# Designing a minibinder against a SEC-C motif-containing protein

The target is a SEC-C motif-containing protein from Algoriella, and the sequence used here may be one domain of it. Its site spans helices, strands and loops, mixing aromatic side chains with charged ones.

Target sequence: MNCPCCSGKPYENCCEPFHLAKENPENPEQLMRSRYTAFAKVLTDYLVETTHFSTQKLHDAKDIENWAKSNKWLKLEIVFAKDDKVRFRAFYQDQKGDIYEHDELSTFKKENGKWFYLDGEFY

Starting minibinder, 90 residues: SEEERKRRELIKTAKNFERLLRKTKGAYNPFGGYGVKVILKKLEEKAGNRPEALALVREMMEILENSPEFDAEAKRRIAAAARRLLRLIQ

Modelled complex:
């Protein structure tokens, strides 16, 4: 089965090693893809643990879980990935069948050799 | 100065929020609450010790809390408060 992140690879060869903590993402794009897939699979702990401690308070774990569960995650498009930033579009469908686009410029931070999601600007 | 930097960040965040609230659909689904709640928490943090700005942000948070479906009326009220915030801080 192709990974939900739309990399074209099977999940077990794409995001699963990160979700199982067998490997760490090597760059912001890998982390972003793994976090998108975590939304699609409702891996709430992974989303909390990969958020930088300085911004974790902005993201209630219950809200993350509810939003992930409430939507069907359709597609991820990486617009660009450079340095500590990734611009992406996530497409999802709510329970009424309406389709939405989440357009974000995300910033990441590397701490002790690991990448964390820091913050995002929504478009 | 640190205060001036915080003010500029508050203005930037508030402008972006007001722009997002004018979008009809697509990139921003306020029902389910996550995106709107995240931005309001950012605005609250950036408003800091600015009591009038903080009061407007908390007004918007209250509207969202009392309107879990984020219907058109809640969106209109939050957008109006966001415009008032911009007038205050610019």
């Amino acid at each position: 089965m192709n990974c939900p992140c739309c990399s074209g690879k099977p999940y077990e060869n794409c995001c699963e090693p990160f979700h199982l903590a067998k490997e760490n993402p090597e760059n912001p794009e890998q982390l972003m893809r793994s976090r998108y897939t975590a939304f699609a699979k409702v891996l709430t702990d992974y989303l909390v643990e990969t958020t930088h401690f300085s911004t974790q308070k902005l993201h209630d774990a219950k809200d993350i879980e509810n939003w992930a569960k409430s939507n069907k995650w359709l597609k991820l498009e990486i617009v660009f990935a450079k340095d500590d930033k990734v611009r992406f579009r996530a497409f999802y469908q709510d329970q009424k069948g309406d389709i939405y686009e989440h357009d974000e410029l995300s910033t990441f931070k590397k701490e002790n050799g690991k990448w964390f999601y820091l913050d995002g600007e929504f478009y | 100065s640190e205060e001036e930097r915080k003010r500029r960040e508050l203005i930037k965040t508030a402008k972006n929020f007001e722009r997002l609230l004018r979008k009809t659909k697509g990139a921003y689904n306020p029902f389910g609450g996550y995106g709107v709640k995240v931005i309001l928490k950012k605005l609250e943090e950036k408003a800091g010790n600015r009591p009038e700005a903080l009061a407007l942000v908390r007004e918007m948070m209250e509207i969202l809390e009392n309107s879990p479906e984020f219907d058109a009326e809640a969106k209109r009220r939050i957008a109006a408060a966001a415009r008032r915030l911009l007038r205050l801080i610019q």

The target's helical side presents Lys57, Leu58, Asp63, Ile64 and Trp67, with His59 in a loop. Its strands present Tyr92, Tyr100, His102 and the stretch from Asp119 to Phe122, followed by the terminal Tyr123. The binder meets this site with helix 1, helix 2 and the loop between them.

Every structure and outcome here comes from computational prediction, not measurement. Each round makes replacements in the binder and compares the variant with the current lead, the best design so far.

## Helix 2 and its neighbors

Round 1 applies A27I, Y34R and V38A to the starting design. Loop residue Ala27 has no steady target contact. On helix 2, Tyr34 hydrogen-bonds to target His59 and rests against Asp63, Ile64 and Trp67, while Val38 also touches His59. The variant ranks far worse, and the start remains the lead. No reliable binding arrangement emerges. Losing the aromatic ring at position 34 is a plausible cause, but the three effects cannot be separated.

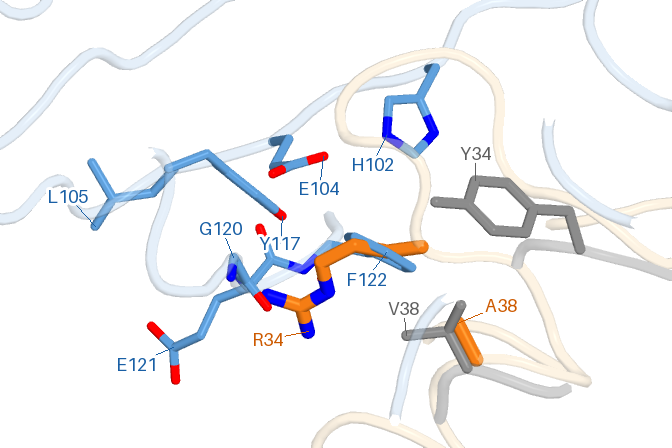
Y34R and V38A are laid onto the earlier pose near target His102, Glu104 and Phe122, with old side chains gray, new ones orange and target residues blue. Only one of the repeated predictions is pictured each time, with dashes for its possible hydrogen bonds; the description keeps to bonds found in a majority of the models.

Round 2 changes helix 1 with K12N, R19H and L20A. Lys12 forms a salt bridge with target Glu121, Arg19 grazes target Phe122 and Tyr123, and Leu20 lies against both rings. The set is computed to be unfavorable and is dropped. The binder sits differently: Asn12 hydrogen-bonds to the target's Tyr123 backbone, Ala20 meets target Trp67, and His19 contacts target Trp67, Asn71, Tyr92, Asp94 and Tyr100. Removing the salt bridge and shrinking the leucine may undermine the original placement.

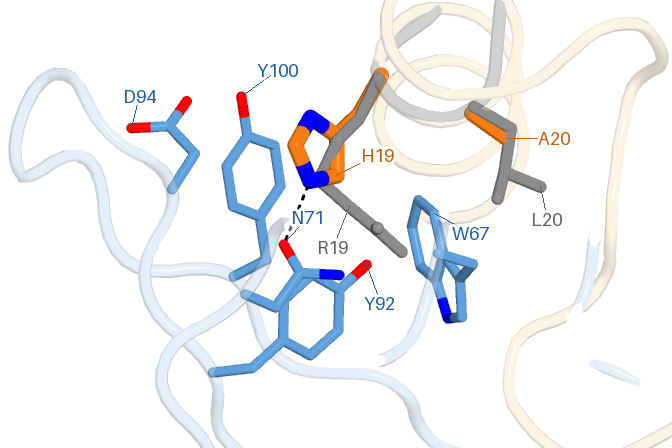
R19H and L20A appear with target Trp67, Asn71, Tyr92, Asp94 and Tyr100, the old binder laid onto the new pose.

Round 3 tries Y28F in the loop and K41R on helix 2. Tyr28 brushes target Tyr100 and Glu101, and Lys41 leans on target Leu58. The ranking is essentially unchanged, so the lead stays. Phe28 only skims target Phe122. Arg41 keeps the Leu58 contact, adding a hydrogen bond to its backbone and a salt bridge with target Asp63. Such polar contacts may barely repay the cost of displacing water.

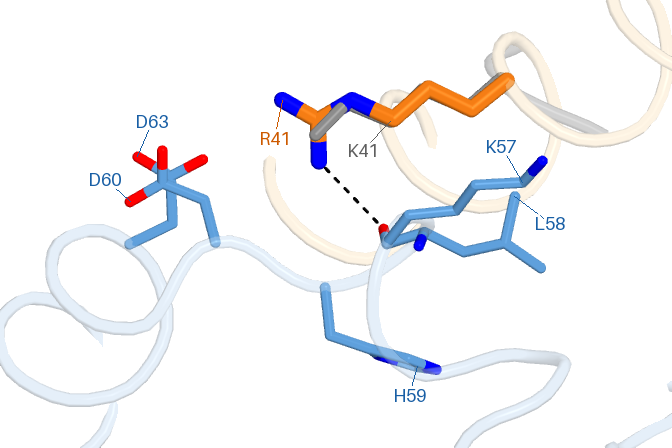
K41R is shown beside target Lys57, Leu58 and Asp63.

Round 4 places Y34K, K37I and K41I along helix 2. Tyr34 sits against the target's His59 and Trp67 patch, Lys37 pairs with target Asp63, and Lys41 touches target Leu58. These replacements are predicted to destabilize the complex greatly and are discarded. The binder cannot be placed with confidence, perhaps because it gives up an aromatic contact and a salt bridge at once.

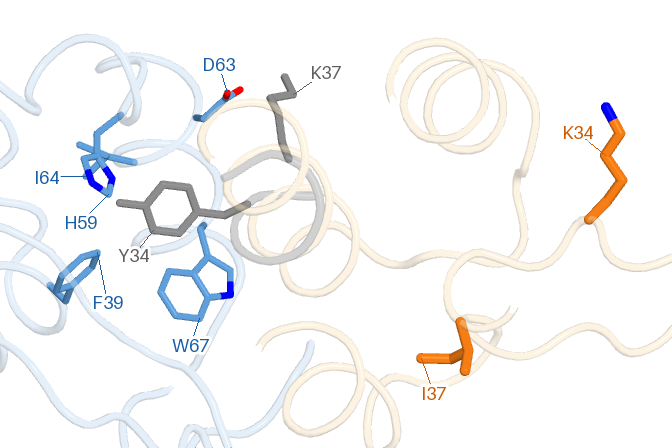
Y34K and K37I are overlaid on the earlier pose near target His59, Asp63, Ile64 and Trp67.

Round 5 combines A27M, Y34F and K41P. Ala27 has no regular partner, Tyr34 hydrogen-bonds to target His59, and Lys41 lies on target Leu58. The combination is expected to hurt badly, leaving the lead unchanged. Its placement is too uncertain to yield contacts. Phenylalanine lacks tyrosine's hydroxyl, but proline can also disrupt a helix, so this does not establish that the hydroxyl is essential.

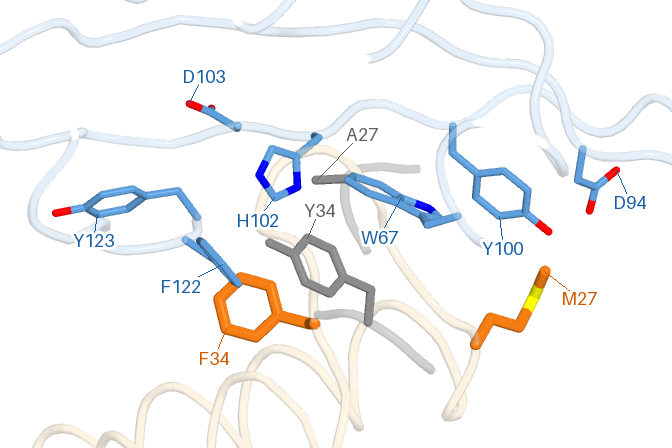
Y34F and A27M are set onto the earlier pose with target Trp67, Tyr100, His102 and Phe122.

## The faces of helices 1 and 2

Round 6 introduces R19K on helix 1 with P30D and G35H on helix 2. Arg19 and Gly35 lightly touch target Phe122, Arg19 also grazes Tyr123, and Pro30 has no steady contact. The variant ranks better and becomes the current lead. Lys19 and Asp30 make no consistent contact, whereas His35 nestles against target Trp67, His102 and Phe122. Its ring probably fills space that glycine leaves empty, and replacing glycine may steady the helix, although its contribution is not isolated.

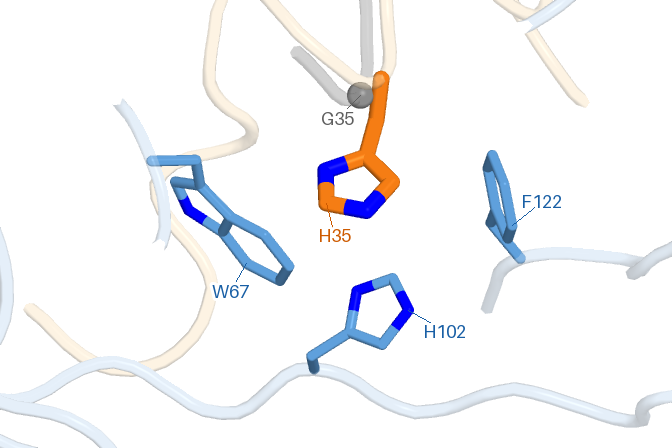
G35H is shown among target Trp67, His102 and Phe122.

Round 7 tests L20Y and Y34H on this new lead. Leu20 contacts target Phe122 and Tyr123, and Tyr34 spans target His59, Asp63, Ile64 and Trp67. A large reduction in affinity is expected, and neither replacement is kept. Tyr20 retains leucine's partners, but His34 retains only Asp63. Binder Phe31 gains contact with target Trp67, while binder Asn16 loses its hydrogen bond to the Phe122 backbone. The smaller, more polar histidine ring seems to cover this patch poorly.

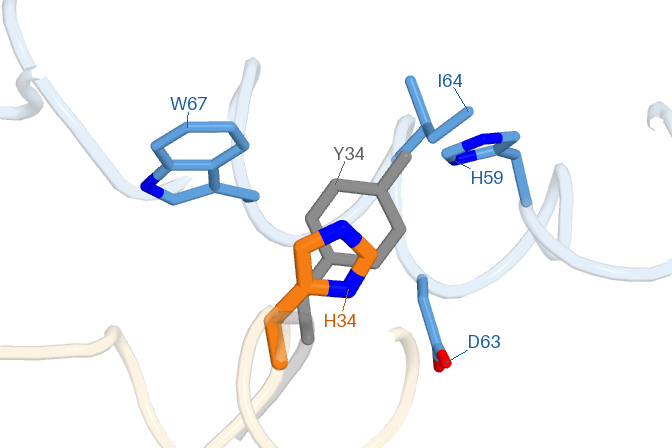
Y34H appears with target His59, Asp63, Ile64 and Trp67.

Round 8 makes K41S and K42G on helix 2. Both lysines rest on target Leu58. Lys41 also hydrogen-bonds to the target's Lys57 backbone, while Lys42 pairs with target Asp119 and bonds to the Gly120 backbone. The pair is computed to be strongly unfavorable and is set aside. No dependable pose results. Lysine offers a long nonpolar stem and a charged tip, and losing both features, along with glycine's added flexibility, may explain the result.

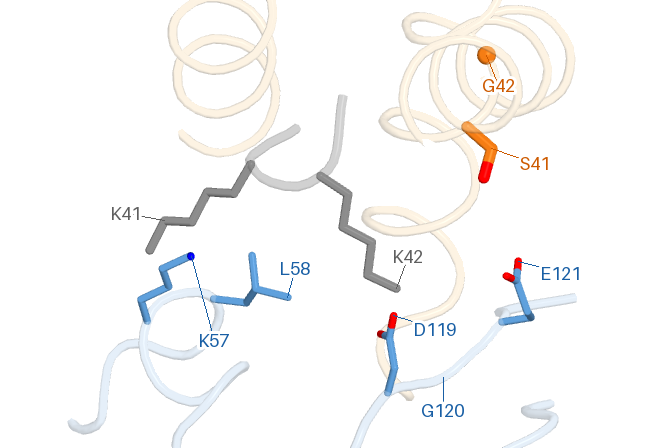
K42G and K41S are laid onto the earlier pose beside target Lys57, Leu58, Asp119 and Gly120.

Round 9 pairs L20Y with H35W. Leu20 touches target Phe122 and Tyr123, and His35 touches target Trp67, His102 and Phe122. This variant ranks far worse, so the lead stands. The binder shifts: Tyr20 keeps only Phe122, and Trp35 exchanges Trp67 for target His59. Binder Lys25 and Asn29 gain contacts with target Tyr100 and Tyr92, respectively. Tryptophan may be too bulky here, though Tyr20 could share the blame.

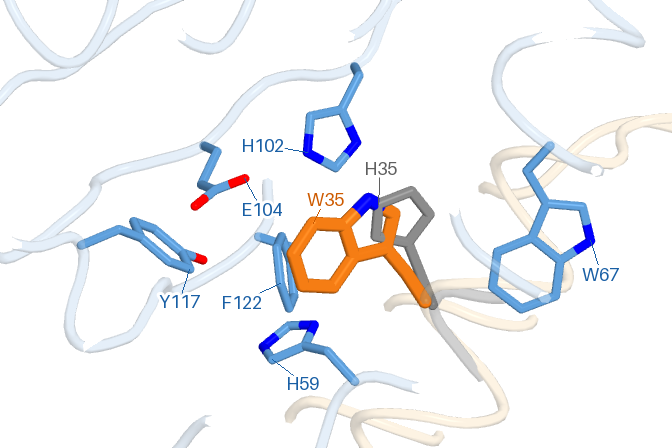
H35W is shown with target His59, Trp67, His102 and Phe122.

## The loop, the scaffold and the target's terminal strand

Round 10 makes K25E in the loop and M61K on helix 3. Neither original residue touches the target steadily. Together they are expected to enhance affinity, and both enter the lead. The new side chains also lack steady contacts, but binder Lys19 now forms a salt bridge with target Glu121, and binder Tyr28 touches and hydrogen-bonds to target His102. The effect appears indirect, and the contacts do not reveal how it arises.

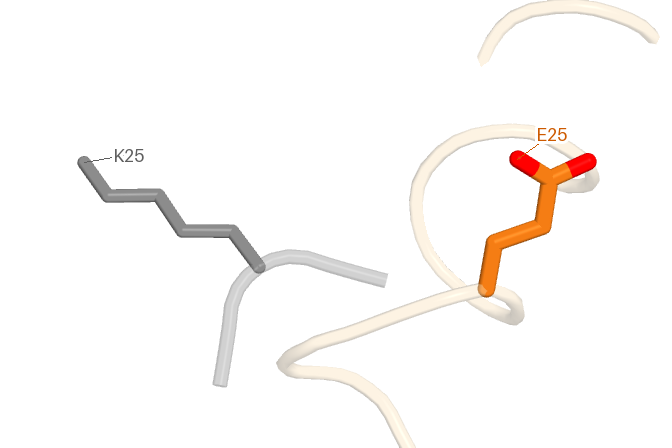
K25E is shown with the old binder laid onto the new pose and no target residue near enough to draw.

Round 11 puts N16P and K19E on helix 1. Asn16 hydrogen-bonds to the target backbone at Gly120 and Phe122 and touches Glu121. Lys19 pairs with that glutamate and also bonds to the Phe122 backbone. The changes are predicted to destabilize the complex and are not retained. Neither new residue holds a contact. Binder Lys23 loses target Tyr123 and binder Tyr28 loses packing against target His102, although binder Lys42 gains a bond to the Gly120 backbone. Proline cannot donate hydrogen bonds, and Glu19 probably repels target Glu121.

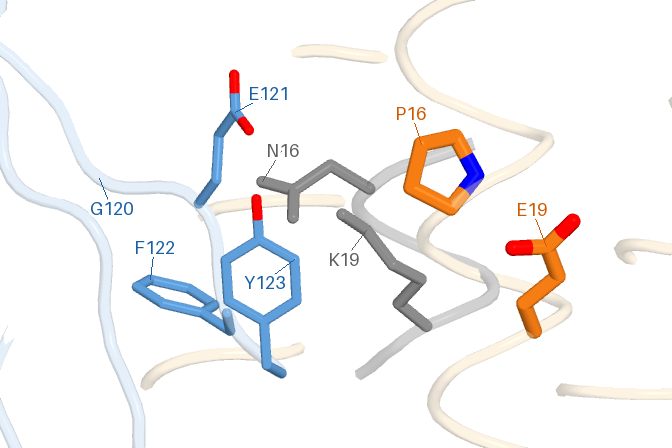
N16P and K19E appear alongside target Gly120, Glu121, Phe122 and Tyr123.

Round 12 combines A27W, D30F and Y34N. Ala27 skims target Tyr100 and Glu101, Asp30 brushes target Trp67 and Tyr92, and Tyr34 occupies its patch around target His59. The result ranks far below the current lead, which is retained. The variant has no trustworthy pose. Loss of Tyr34 is again a suspect, though the two large new rings could also crowd the interface.

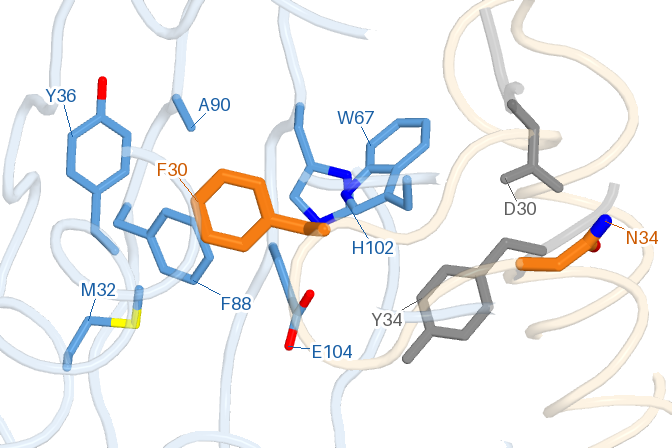
D30F and Y34N are overlaid on the earlier pose near target Tyr36, Trp67, Phe88 and His102.

Round 13 tries K19D, D30A and H35V. Lys19 pairs with target Glu121, Asp30 grazes target Trp67 and Tyr92, and His35 meets target Trp67, His102 and Phe122. The set is expected to hurt and is dropped. In a shifted pose, Asp19 has no steady partner, Ala30 just reaches target Glu101 and His102, and Val35 keeps only Phe122. Binder Asn16 and Lys23 each lose a hydrogen bond, while new contacts include a backbone bond between binder Asn29 and target Glu101. Charge reversal and loss of the histidine ring may both contribute.

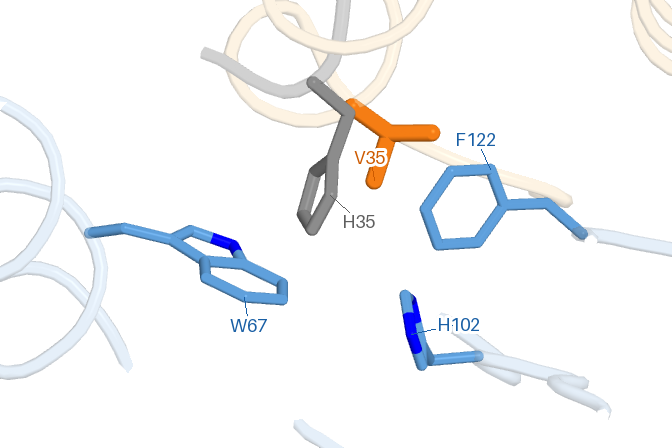
H35V is shown beside target Trp67, His102 and Phe122.

Round 14 makes N16H and K42D. Asn16 bonds to the target's Gly120 and Phe122 backbone, while Lys42 touches target Leu58 and pairs with Asp119. Reduced affinity is predicted, and the lead is unchanged. His16 lies against target Glu121 and Phe122 but keeps only the Phe122 hydrogen bond. Asp42 still touches Leu58, yet the salt bridges from binder positions 42 and 19 both disappear. An acidic side chain probably suits this acidic strand poorly.

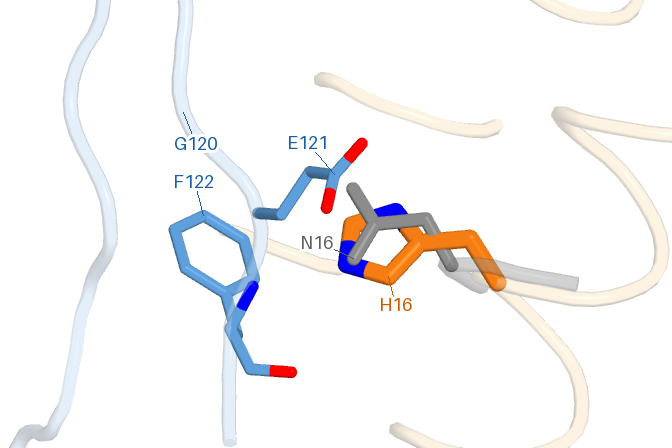
N16H appears with target Gly120, Glu121 and Phe122.

## Around the target's aromatic surface

Round 15 introduces G32N on helix 2 and K75Y on helix 4, both at positions without steady target contact. The pair is computed to be favorable and is carried forward. Asn32 only brushes target Tyr92, and Tyr75 has no steady partner. Binder Asn16 gains packing against target Phe122, as does binder Ala27 against target Tyr100. Binder Asn29 now bonds to Tyr92 through its side chain instead of its backbone, while binder Tyr28 releases target His102. Replacing glycine may firm up the helix and reposition the loop, but Tyr75 could also matter.

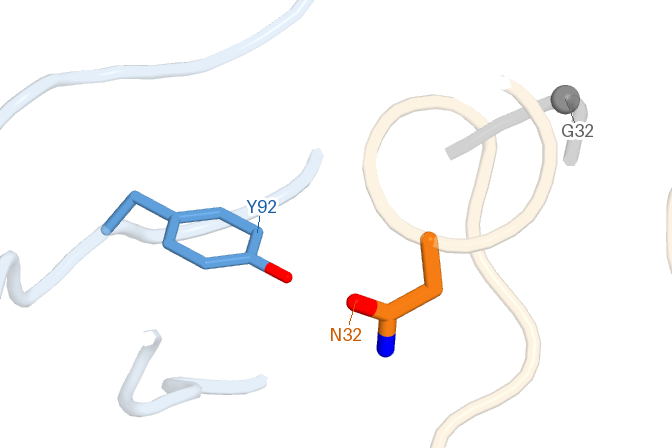
G32N is shown near target Tyr92, with the old binder laid onto the new pose.

Round 16 tests K23Y on helix 1 with F31Y and K41Q on helix 2. Lys23 pairs with target Glu101 and touches Tyr123, Phe31 sits among target Trp67, Trp73, Tyr92 and His102, and Lys41 rests on target Leu58. The variant is computed to be highly unfavorable and is discarded. Tyr23 trades the salt bridge for a bond to the Tyr123 backbone, Tyr31 bonds to His102 but loses Trp73, and Gln41 hardly reaches Leu58. Binder His35 regains Trp67, but binder Asn29 loses target Tyr92 and Tyr100. The added hydroxyl at position 31 may fit poorly among the rings, compounding the loss of both lysines.

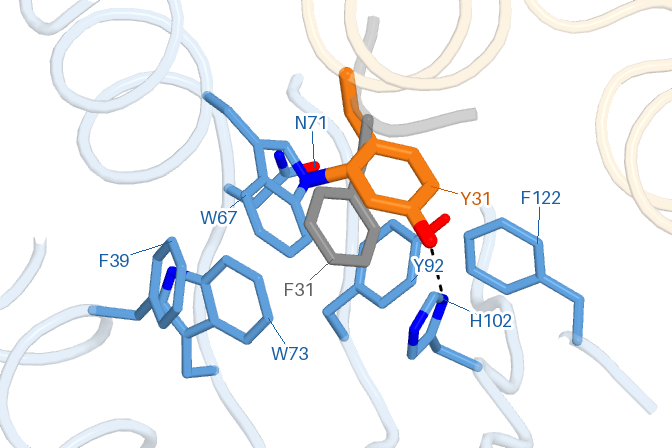
F31Y appears among target Trp67, Trp73, Tyr92 and His102.

Round 17 combines L20Y with E45R. Leu20 touches target Phe122, and Glu45 on helix 2 forms a salt bridge with target Lys57. The design ranks worse and is not adopted. Tyr20 keeps Phe122, but Arg45 merely grazes target Ser54 and Leu58. The binder's loop gains contacts with target Asp94 and Lys96, while binder Asn16 loses its bonds to the target backbone. The broken charge pair is a likely cost, and the larger tyrosine may displace helix 1.

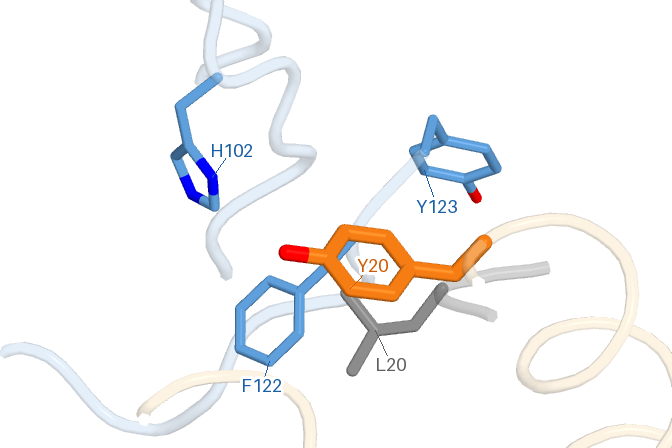
L20Y is shown beside target His102, Phe122 and Tyr123.

## The whole interface

The best design is the lead from round 15, carrying R19K, K25E, P30D, G32N, G35H, M61K and K75Y. It ranks far better than the start, and its interface is predicted with confidence.

Final sequence: SEEERKRRELIKTAKNFEKLLRKTEGAYNDFNGYHVKVILKKLEEKAGNRPEALALVREMKEILENSPEFDAEAYRRIAAAARRLLRLIQ

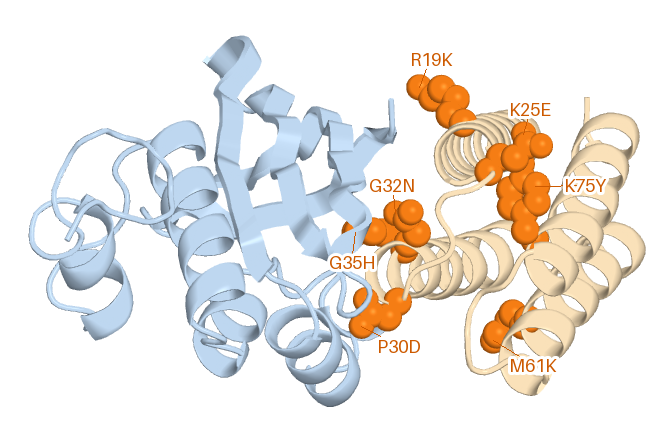
The final complex shows the target in pale blue and the binder in pale orange, with side chains that differ from the start as orange spheres.

The predictions favor a binder with well-fitted rings on helix 2. Tyr34 covers target Asp63, Ile64 and Trp67 while bonding to His59, Phe31 lies among target Trp67, Trp73, Tyr92 and His102, and His35 meets target His102 and Phe122. Small polar residues border these rings, with Asn29 bonding to target Tyr92 and Asp30 to target Ser70 and Asn71. On helix 1, the favored choices are Asn16, a hydrogen-bonding partner for the target's terminal strand, and Leu20, a medium-sized nonpolar partner for target Phe122.

Around this center, the predictions favor complementary charges. Binder Lys19, Lys23, Lys37 and Lys42 pair with target Glu121, Glu101, Asp63 and Asp119, respectively, and binder Glu45 pairs with target Lys57. Binder Val38, Lys41 and Lys42 supply nonpolar surface for target Leu58.

Because replacements come in groups, the cautions are inferences. The most consistent is to keep binder Tyr34, since every variant lacking it ranks far worse. The predictions also argue against acidic residues at binder positions 19 and 42, arginine at 45, tyrosine at 20 or 31, tryptophan or valine at 35, and proline within the contacting helices.